Shaping a nanobody to the surface of CutA1

The surface our nanobody covers on CutA1, a bacterial divalent ion tolerance protein, combines the side of a helix, aromatic side chains on a strand, and a loop of charged and nonpolar residues. All structures and effects on binding here are computed estimates, untested by experiment.

The target sequence is: MRYCVVITTCAKKEEAEALAAKILEKKLAACVQLSEIQSFYEWDGKICNVSEIKLMLKTRTVLYPQLEACIVENHRYDVPEIIQLPIHAGLNAYLNWLNDVTQGGDAEE

The starting nanobody is: QLQLVESGGGLVQAGGSMRLSCAASRNIDSYAMGWHRQAPGKQRELVAKIVDHYIKYADSVKGRFTISRDNTKNTVYLQMNSLKVEDTAVYYCAASMLATEGKYWGQGTQVTVSS

This is the structural model for those sequences.
């Protein structure tokens, strides 16, 4: 697939906003959407329930390795959630915009 | 539970080299592995961290220290070259999976660099 959504999470909104700004500055995603979430998981024999901020990043698949590196470098978690979901289909005008505003995507044809 | 055991520490002259090893009690593929150190009277500080192919070093050790891992042996290494007296510390192996839930720590190994 040519386009994808990348999901990561941060502990605090301020951290999520700083990460989003860095990603957009480098043109590694066209859009970063933030939402408040509750995360449940087991760690060291305990069920943890924490509030986090989910980031959904819309980008081109070819940029994923650079985006992953940027997230790892600028993330406070030692092992951040970073997963890629392919976009099977979308409105062509939206996907064209996504292509045009991301690194290397404004090339002709 | 993950258990970590450091080895390879000891006495070395300034300018010398030393390799530390950290043996893990189980597979480490899903962990961020790292080395921290604590000099007498100082706070524990990050020396090096590795997660997948991403590596980060403290500025004070860049170019002199190299972290590596061998997942088939569940072992993490710290190669320390061009050692300085200020590198004298207890070195701890650490493993973490989620930043907010803490780390597993080894017992530490003493590194003493003499002038």
């Amino acid at each position: 697939m040519r386009y994808c959504v990348v999901i990561t999470t941060c502990a605090k909104k301020e951290e999520a906003e700083a990460l989003a700004a860095k990603i957009l500055e480098k043109k590694l995603a066209a859009c970063v959407q933030l939402s408040e979430i509750q995360s449940f998981y087991e760690w060291d024999g305990k069920i943890c329930n924490v509030s986090e901020i989910k980031l959904m990043l819309k980008t081109r698949t070819v940029l994923y390795p650079q985006l992953e590196a940027c997230i790892v470098e600028n993330h406070r978690y030692d092992v951040p959630e970073i997963i890629q979901l392919p976009i099977h289909a979308g409105l062509n005008a939206y996907l064209n915009w996504l292509n045009d505003v991301t690194q290397g995507g404004d090339a002709e044809e | 539970q993950l258990q970590l055991v450091e080895s390879g520490g000891g006495l070395v002259q300034a300018g010398g080299s030393m390799r530390l090893s950290c043996a893990a009690s189980r597979n480490i593929d899903s962990y961020a592995m790292g080395w921290h150190r604590q000099a007498p009277g100082k706070q524990r500080e990050l020396v090096a961290k590795i997660v997948d192919h991403y590596i980060k070093y403290a500025d004070s050790v860049k170019g002199r220290f190299t972290i590596s891992r061998d997942n088939t042996k569940n072992t993490v290494y710290l190669q320390m070259n061009s050692l300085k007296v200020e590198d004298t510390a207890v070195y701890y192996c650490a493993a973490s999976m989620l930043a907010t839930e803490g780390k597993y720590w080894g017992q530490g190994t003493q590194v003493t660099v003499s002038s």

Numbering runs sequentially along each chain, and residues belong to the nanobody unless assigned to the target. Each variant is made from and compared with the parent, the best design so far.

Problem. Briefly: Tyr54 to Phe, Glu101 to Leu and Gly102 to Val, and binding?

Solution. They are predicted to impair it. In the parent, Tyr54 of CDR2 hydrogen-bonds to target Glu68, Glu101 of CDR3 hydrogen-bonds to target Tyr41, and Gly102 grazes target Trp43. Phe and Leu lack those bonding groups, but the variant cannot be placed reliably, and no single replacement can be blamed.

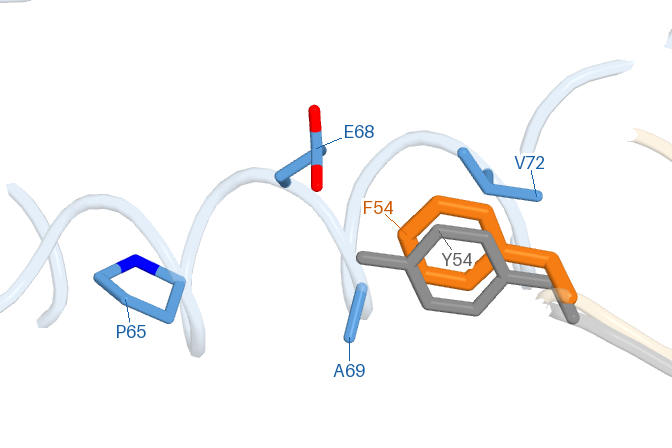
Tyr54 to Phe near target Glu68, Ala69 and Val72, with the old side chain gray, the new one orange and the target residues blue. Each close-up shows one of several predicted models, with close polar atoms joined by dashes; only those that persist from model to model count as bonds in the text.

Problem. Would a variant with Ser96 to Phe, Glu101 to Ala and Tyr104 to Ala be preferred over the parent?

Solution. No, the parent is predicted to bind better. Its Ser96 hydrogen-bonds to target Asp78, while Glu101 and Tyr104 rest against target Trp43. No dependable pose emerges for the variant, whose CDR3 may be crowded at one spot and hollowed out at another.

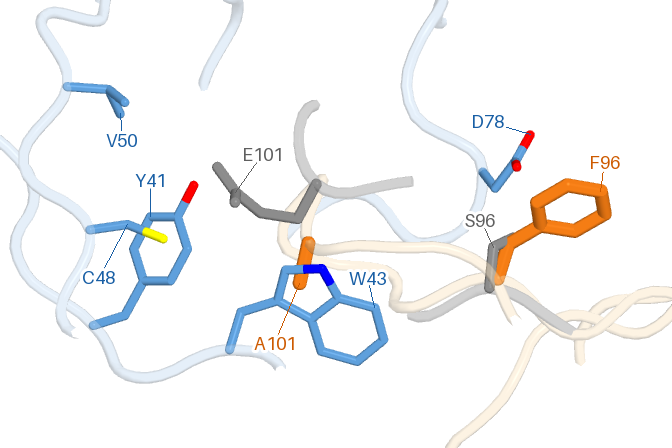
Glu101 to Ala and Ser96 to Phe, laid onto the earlier design's pose, near target Tyr41, Trp43 and Asp78.

Problem. Should we expect Ser30 to Met, Ala32 to Trp and Tyr54 to Val to keep, gain or lose binding?

Solution. A loss is expected. In the parent's CDR1, Ser30 brushes target Val79 and Ala32 sits against target Asp78. Trp may be too large there, and Val54 may fall short of the target helix, though the new contacts are uncertain.

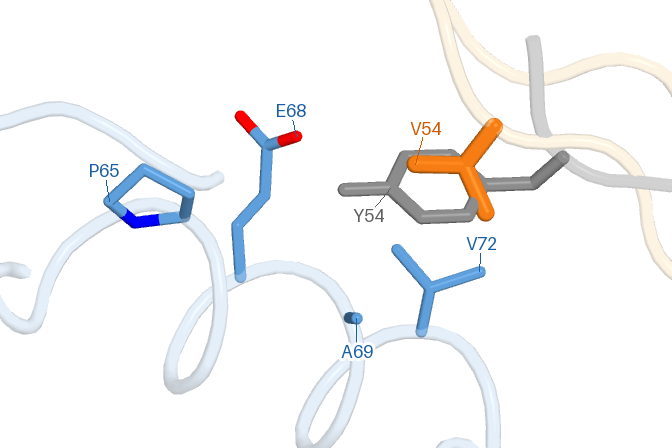
Tyr54 to Val near target Glu68, Ala69 and Val72.

Problem. What do Tyr31 to His, Val51 to Ala and Tyr104 to Glu do to binding?

Solution. They impair modelled binding. Tyr31 and Val51 only skim the target, whereas Tyr104 lies against target Trp43. Trading that ring for a charge is a plausible cost, but the replacements come together and the pose is unresolved.

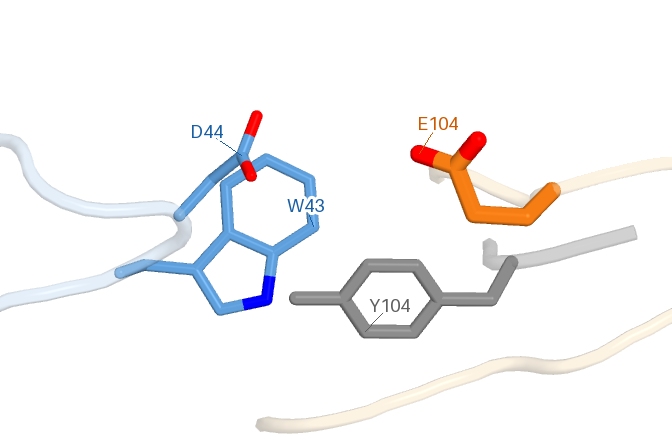
Tyr104 to Glu near target Trp43 and Asp44.

Problem. Would Ser96 to Thr be preferred for engaging the target?

Solution. No, the prediction favors the parent. Ser96 both nestles against and hydrogen-bonds to target Asp78. Thr keeps a hydroxyl yet yields no trustworthy placement, which suggests little room for its extra methyl group.

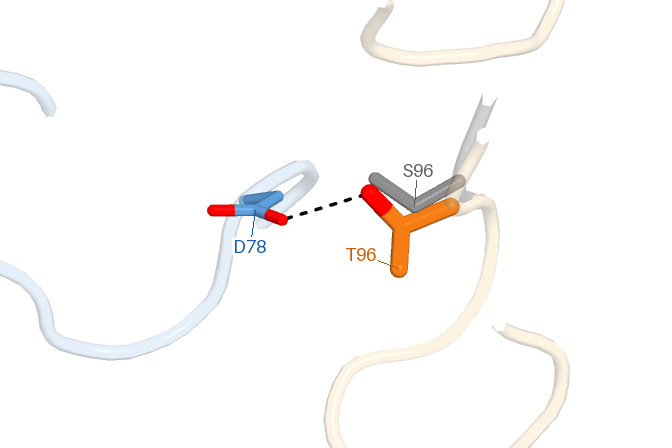
Ser96 to Thr beside target Asp78.

Problem. Is Lys49 to Gln likely to keep, gain or lose binding?

Solution. It is predicted to lose binding. Lys49 of CDR2 forms a salt bridge with target Asp78, which neutral Gln cannot do. The variant's contacts are undetermined, but the missing charge is a likely cause.

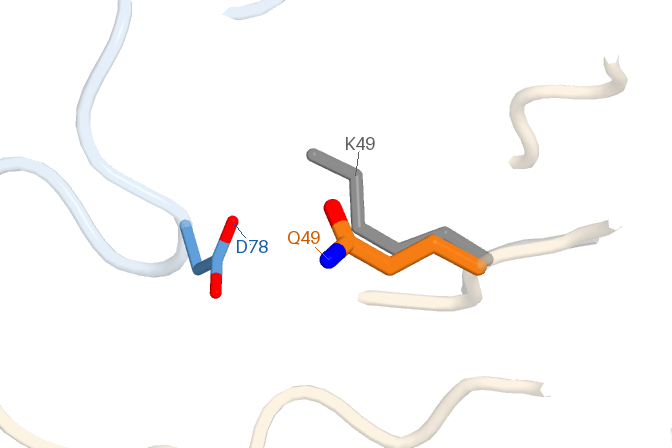
Lys49 to Gln beside target Asp78.

Problem. Briefly: Ala32 to Leu, and binding?

Solution. Predicted binding weakens. The methyl group of Ala32 fits against target Asp78, and with Leu no clear arrangement is found. Like Trp earlier, it probably needs more space than is available.

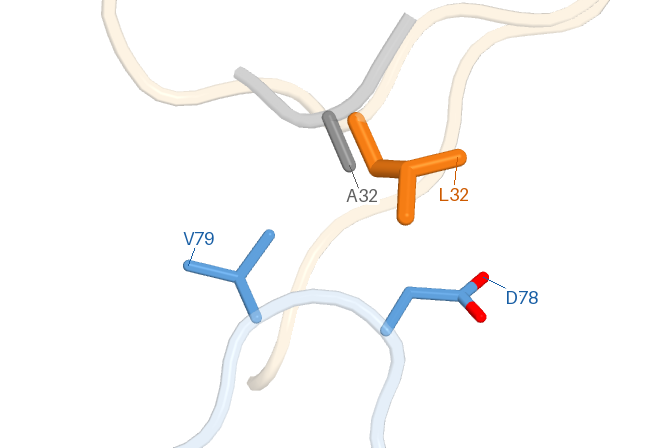
Ala32 to Leu near target Asp78 and Val79.

Problem. Would the Met97 to Pro variant be preferred over the parent?

Solution. Yes, it is predicted to bind better and becomes the parent. Met97 in CDR3 hardly reaches target Val79, whereas Pro settles against target Trp43. Leu98 shifts from target Tyr41 to target Val79, and Ala99 gains a backbone-to-backbone hydrogen bond with that valine. Proline's ring may hold the loop in a suitable shape, outweighing a new approach of Glu101 to the like charge of target Glu15.

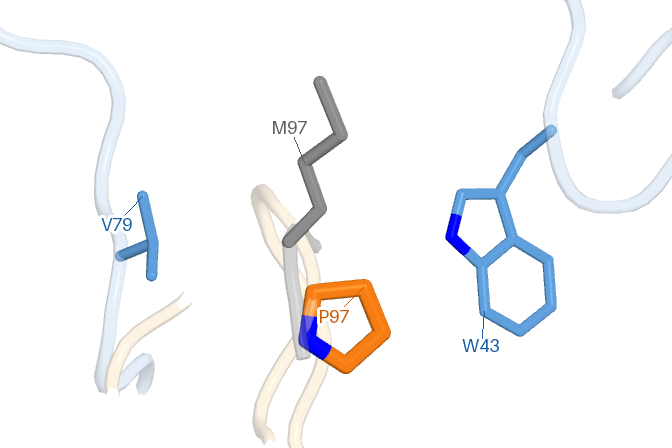
Met97 to Pro near target Trp43 and Val79.

Problem. Do we expect Val51 to Ile, Pro97 to Asn and Glu101 to Asp to keep, gain or lose binding?

Solution. A large loss is predicted. In the parent, Val51 makes only glancing contact, Pro97 meets target Trp43, and Glu101 now forms a salt bridge with target Arg76. Asn may loosen the loop and the shorter Asp may miss its partner, but without a reliable pose these remain guesses.

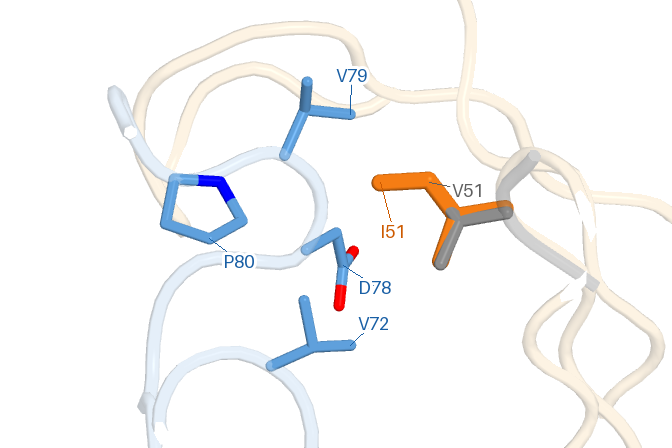
Val51 to Ile near target Val72, Asp78 and Val79.

Problem. What does Ser96 to Asp do to binding?

Solution. It impairs computed binding. The hydrogen bond to target Asp78 disappears, and the nanobody adopts a different pose, with Asp96 forming a salt bridge to target Arg2. Repulsion between the aspartates probably disfavors the original arrangement.

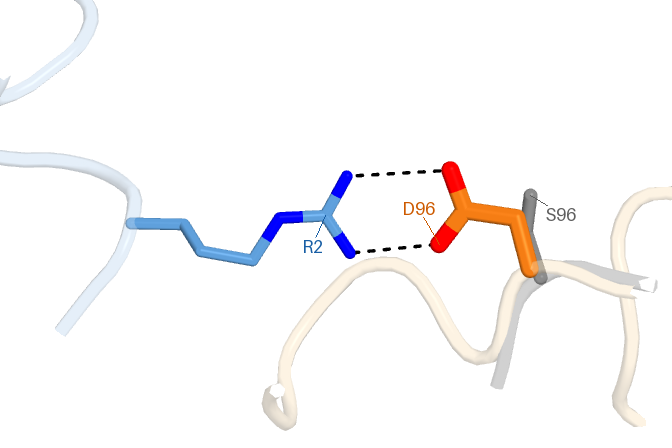
Ser96 to Asp near target Arg2, with the old binder laid onto the new pose.

Problem. Would Leu98 to Tyr be preferred for engaging the target?

Solution. Yes, its predicted binding is better, and we carry it forward. Leu98 leans on target Val79, while Tyr lies against target Glu81. The longer, aromatic side chain with its polar tip may better suit this partly charged stretch of the target loop.

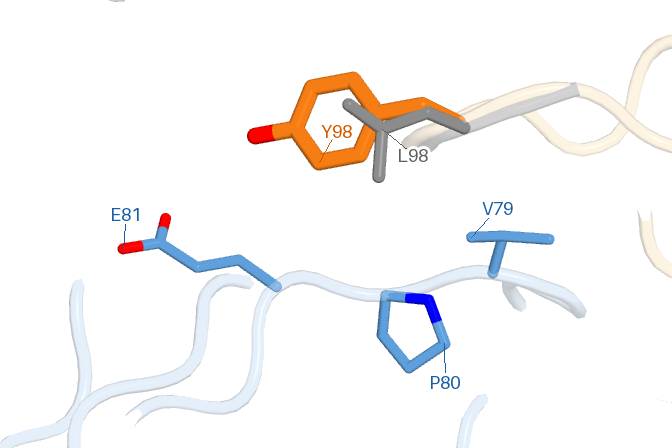
Leu98 to Tyr near target Val79, Pro80 and Glu81.

Problem. Should Pro97 to Glu keep, gain or lose binding?

Solution. It is expected to lose a great deal. Yet Glu keeps the contact with target Trp43 and adds a hydrogen bond to it, while Tyr98 and Thr100 gain contacts too. Those gains do not explain the result. The cost may lie in placing a negative charge near target Asp44, or in giving up proline's rigidity.

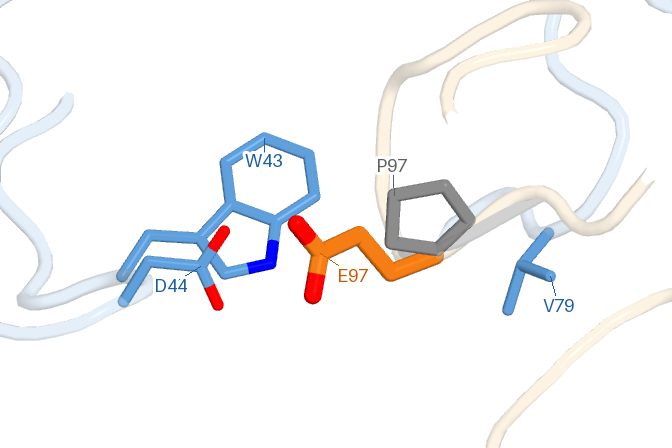
Pro97 to Glu near target Trp43, Asp44 and Val79.

Problem. Briefly: Ser96 to Tyr, and binding?

Solution. Predicted binding falls sharply. The small hydroxyl side chain that bonds to target Asp78 gives way to a bulky ring, and no convincing pose remains. Thr, Asp, Phe and Tyr are all larger than Ser, so limited space would fit every result here.

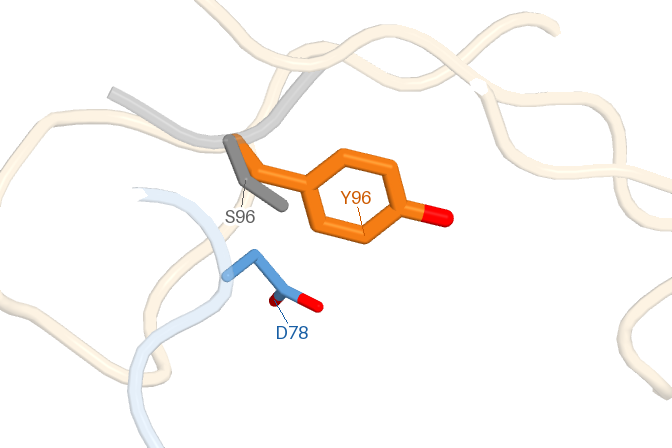
Ser96 to Tyr beside target Asp78.

Problem. Would Val51 to Met be preferred over the parent?

Solution. No, they are predicted to bind about equally, so Val stays. Val51 in CDR2 lightly touches target Val72, Asp78 and Val79. Met makes fuller contact with target Val72, but that nonpolar packing brings no evident benefit.

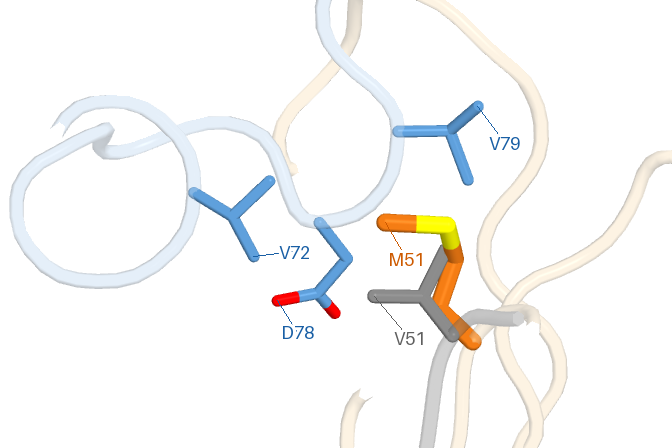
Val51 to Met near target Val72, Asp78 and Val79.

Problem. Are Tyr31 to Phe, Thr100 to Ser and Gly102 to Glu likely to keep, gain or lose binding?

Solution. A gain is predicted, and all three pass into the parent. Their own contacts do not explain it: position 31 still grazes target Val79, position 100 still skims target Tyr77 and Asp78, and position 102 has no lasting contact. Tyr98, however, gains packing against target Tyr41 and Val79, suggesting an indirect effect that we cannot assign to any one replacement.

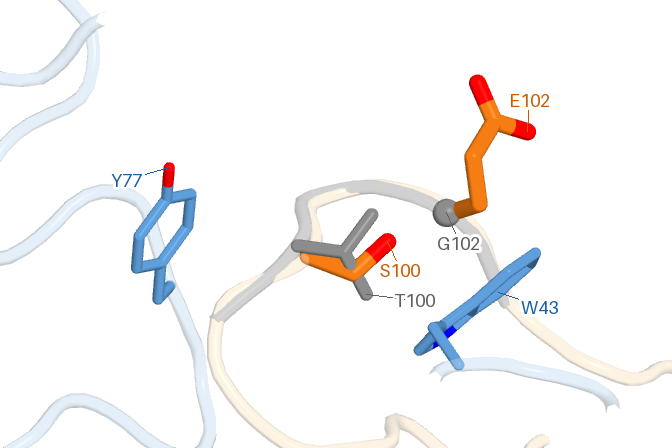
Thr100 to Ser and Gly102 to Glu, shown with target Trp43 and Tyr77.

Problem. What does Tyr54 to Arg do to binding?

Solution. It severely impairs modelled binding. Tyr54 hydrogen-bonds to target Glu68 and lies across target Glu68, Ala69 and Val72. Arg forms a salt bridge with that glutamate but keeps only the packing on the valine. Elsewhere, Lys49 gains packing on target Asp78 and Tyr98 loses it on target Val79. A charge pair apparently cannot replace a ring resting on the helix.

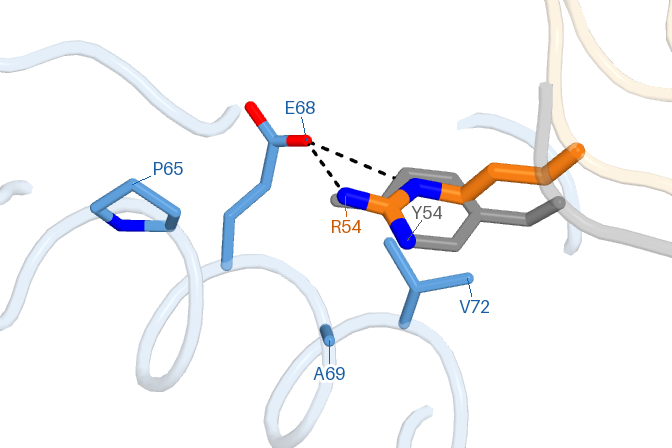
Tyr54 to Arg near target Glu68, Ala69 and Val72.

The best design in the series carries Tyr31 to Phe, Met97 to Pro, Leu98 to Tyr, Thr100 to Ser and Gly102 to Glu. It is predicted to bind far better than the start, with a confidently modelled interface.

Its sequence is: QLQLVESGGGLVQAGGSMRLSCAASRNIDSFAMGWHRQAPGKQRELVAKIVDHYIKYADSVKGRFTISRDNTKNTVYLQMNSLKVEDTAVYYCAASPYASEEKYWGQGTQVTVSS

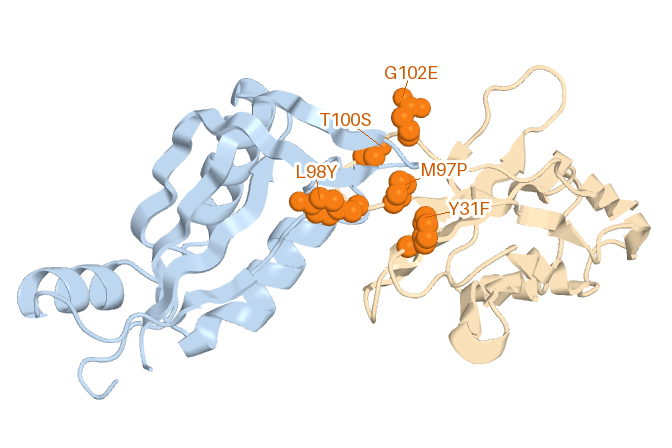
The whole final complex, with the target pale blue, the binder pale orange and side chains that differ from the start as orange spheres.

What, then, does this target want? Around target Asp78, the predictions favor positive and small side chains: Lys49 and Lys103 supply salt bridges, Ala32 fits closely, and Ser96 offers a hydrogen bond. On the target helix they favor the ring and hydroxyl of Tyr54, accompanied by a salt bridge from Lys56 to target Glu73, although Lys56 and Lys103 are never varied.

In CDR3 they favor a rigid Pro97 against target Trp43 and an aromatic Tyr98 across target Tyr41, Val79 and Glu81, with the Ala99 backbone bonded to target Val79 and Glu101 paired with target Arg76. They argue against added bulk at 32 or 96, an acidic side chain at 96 or 97, removing the charge at 49, and exchanging the ring at 54 for a salt bridge.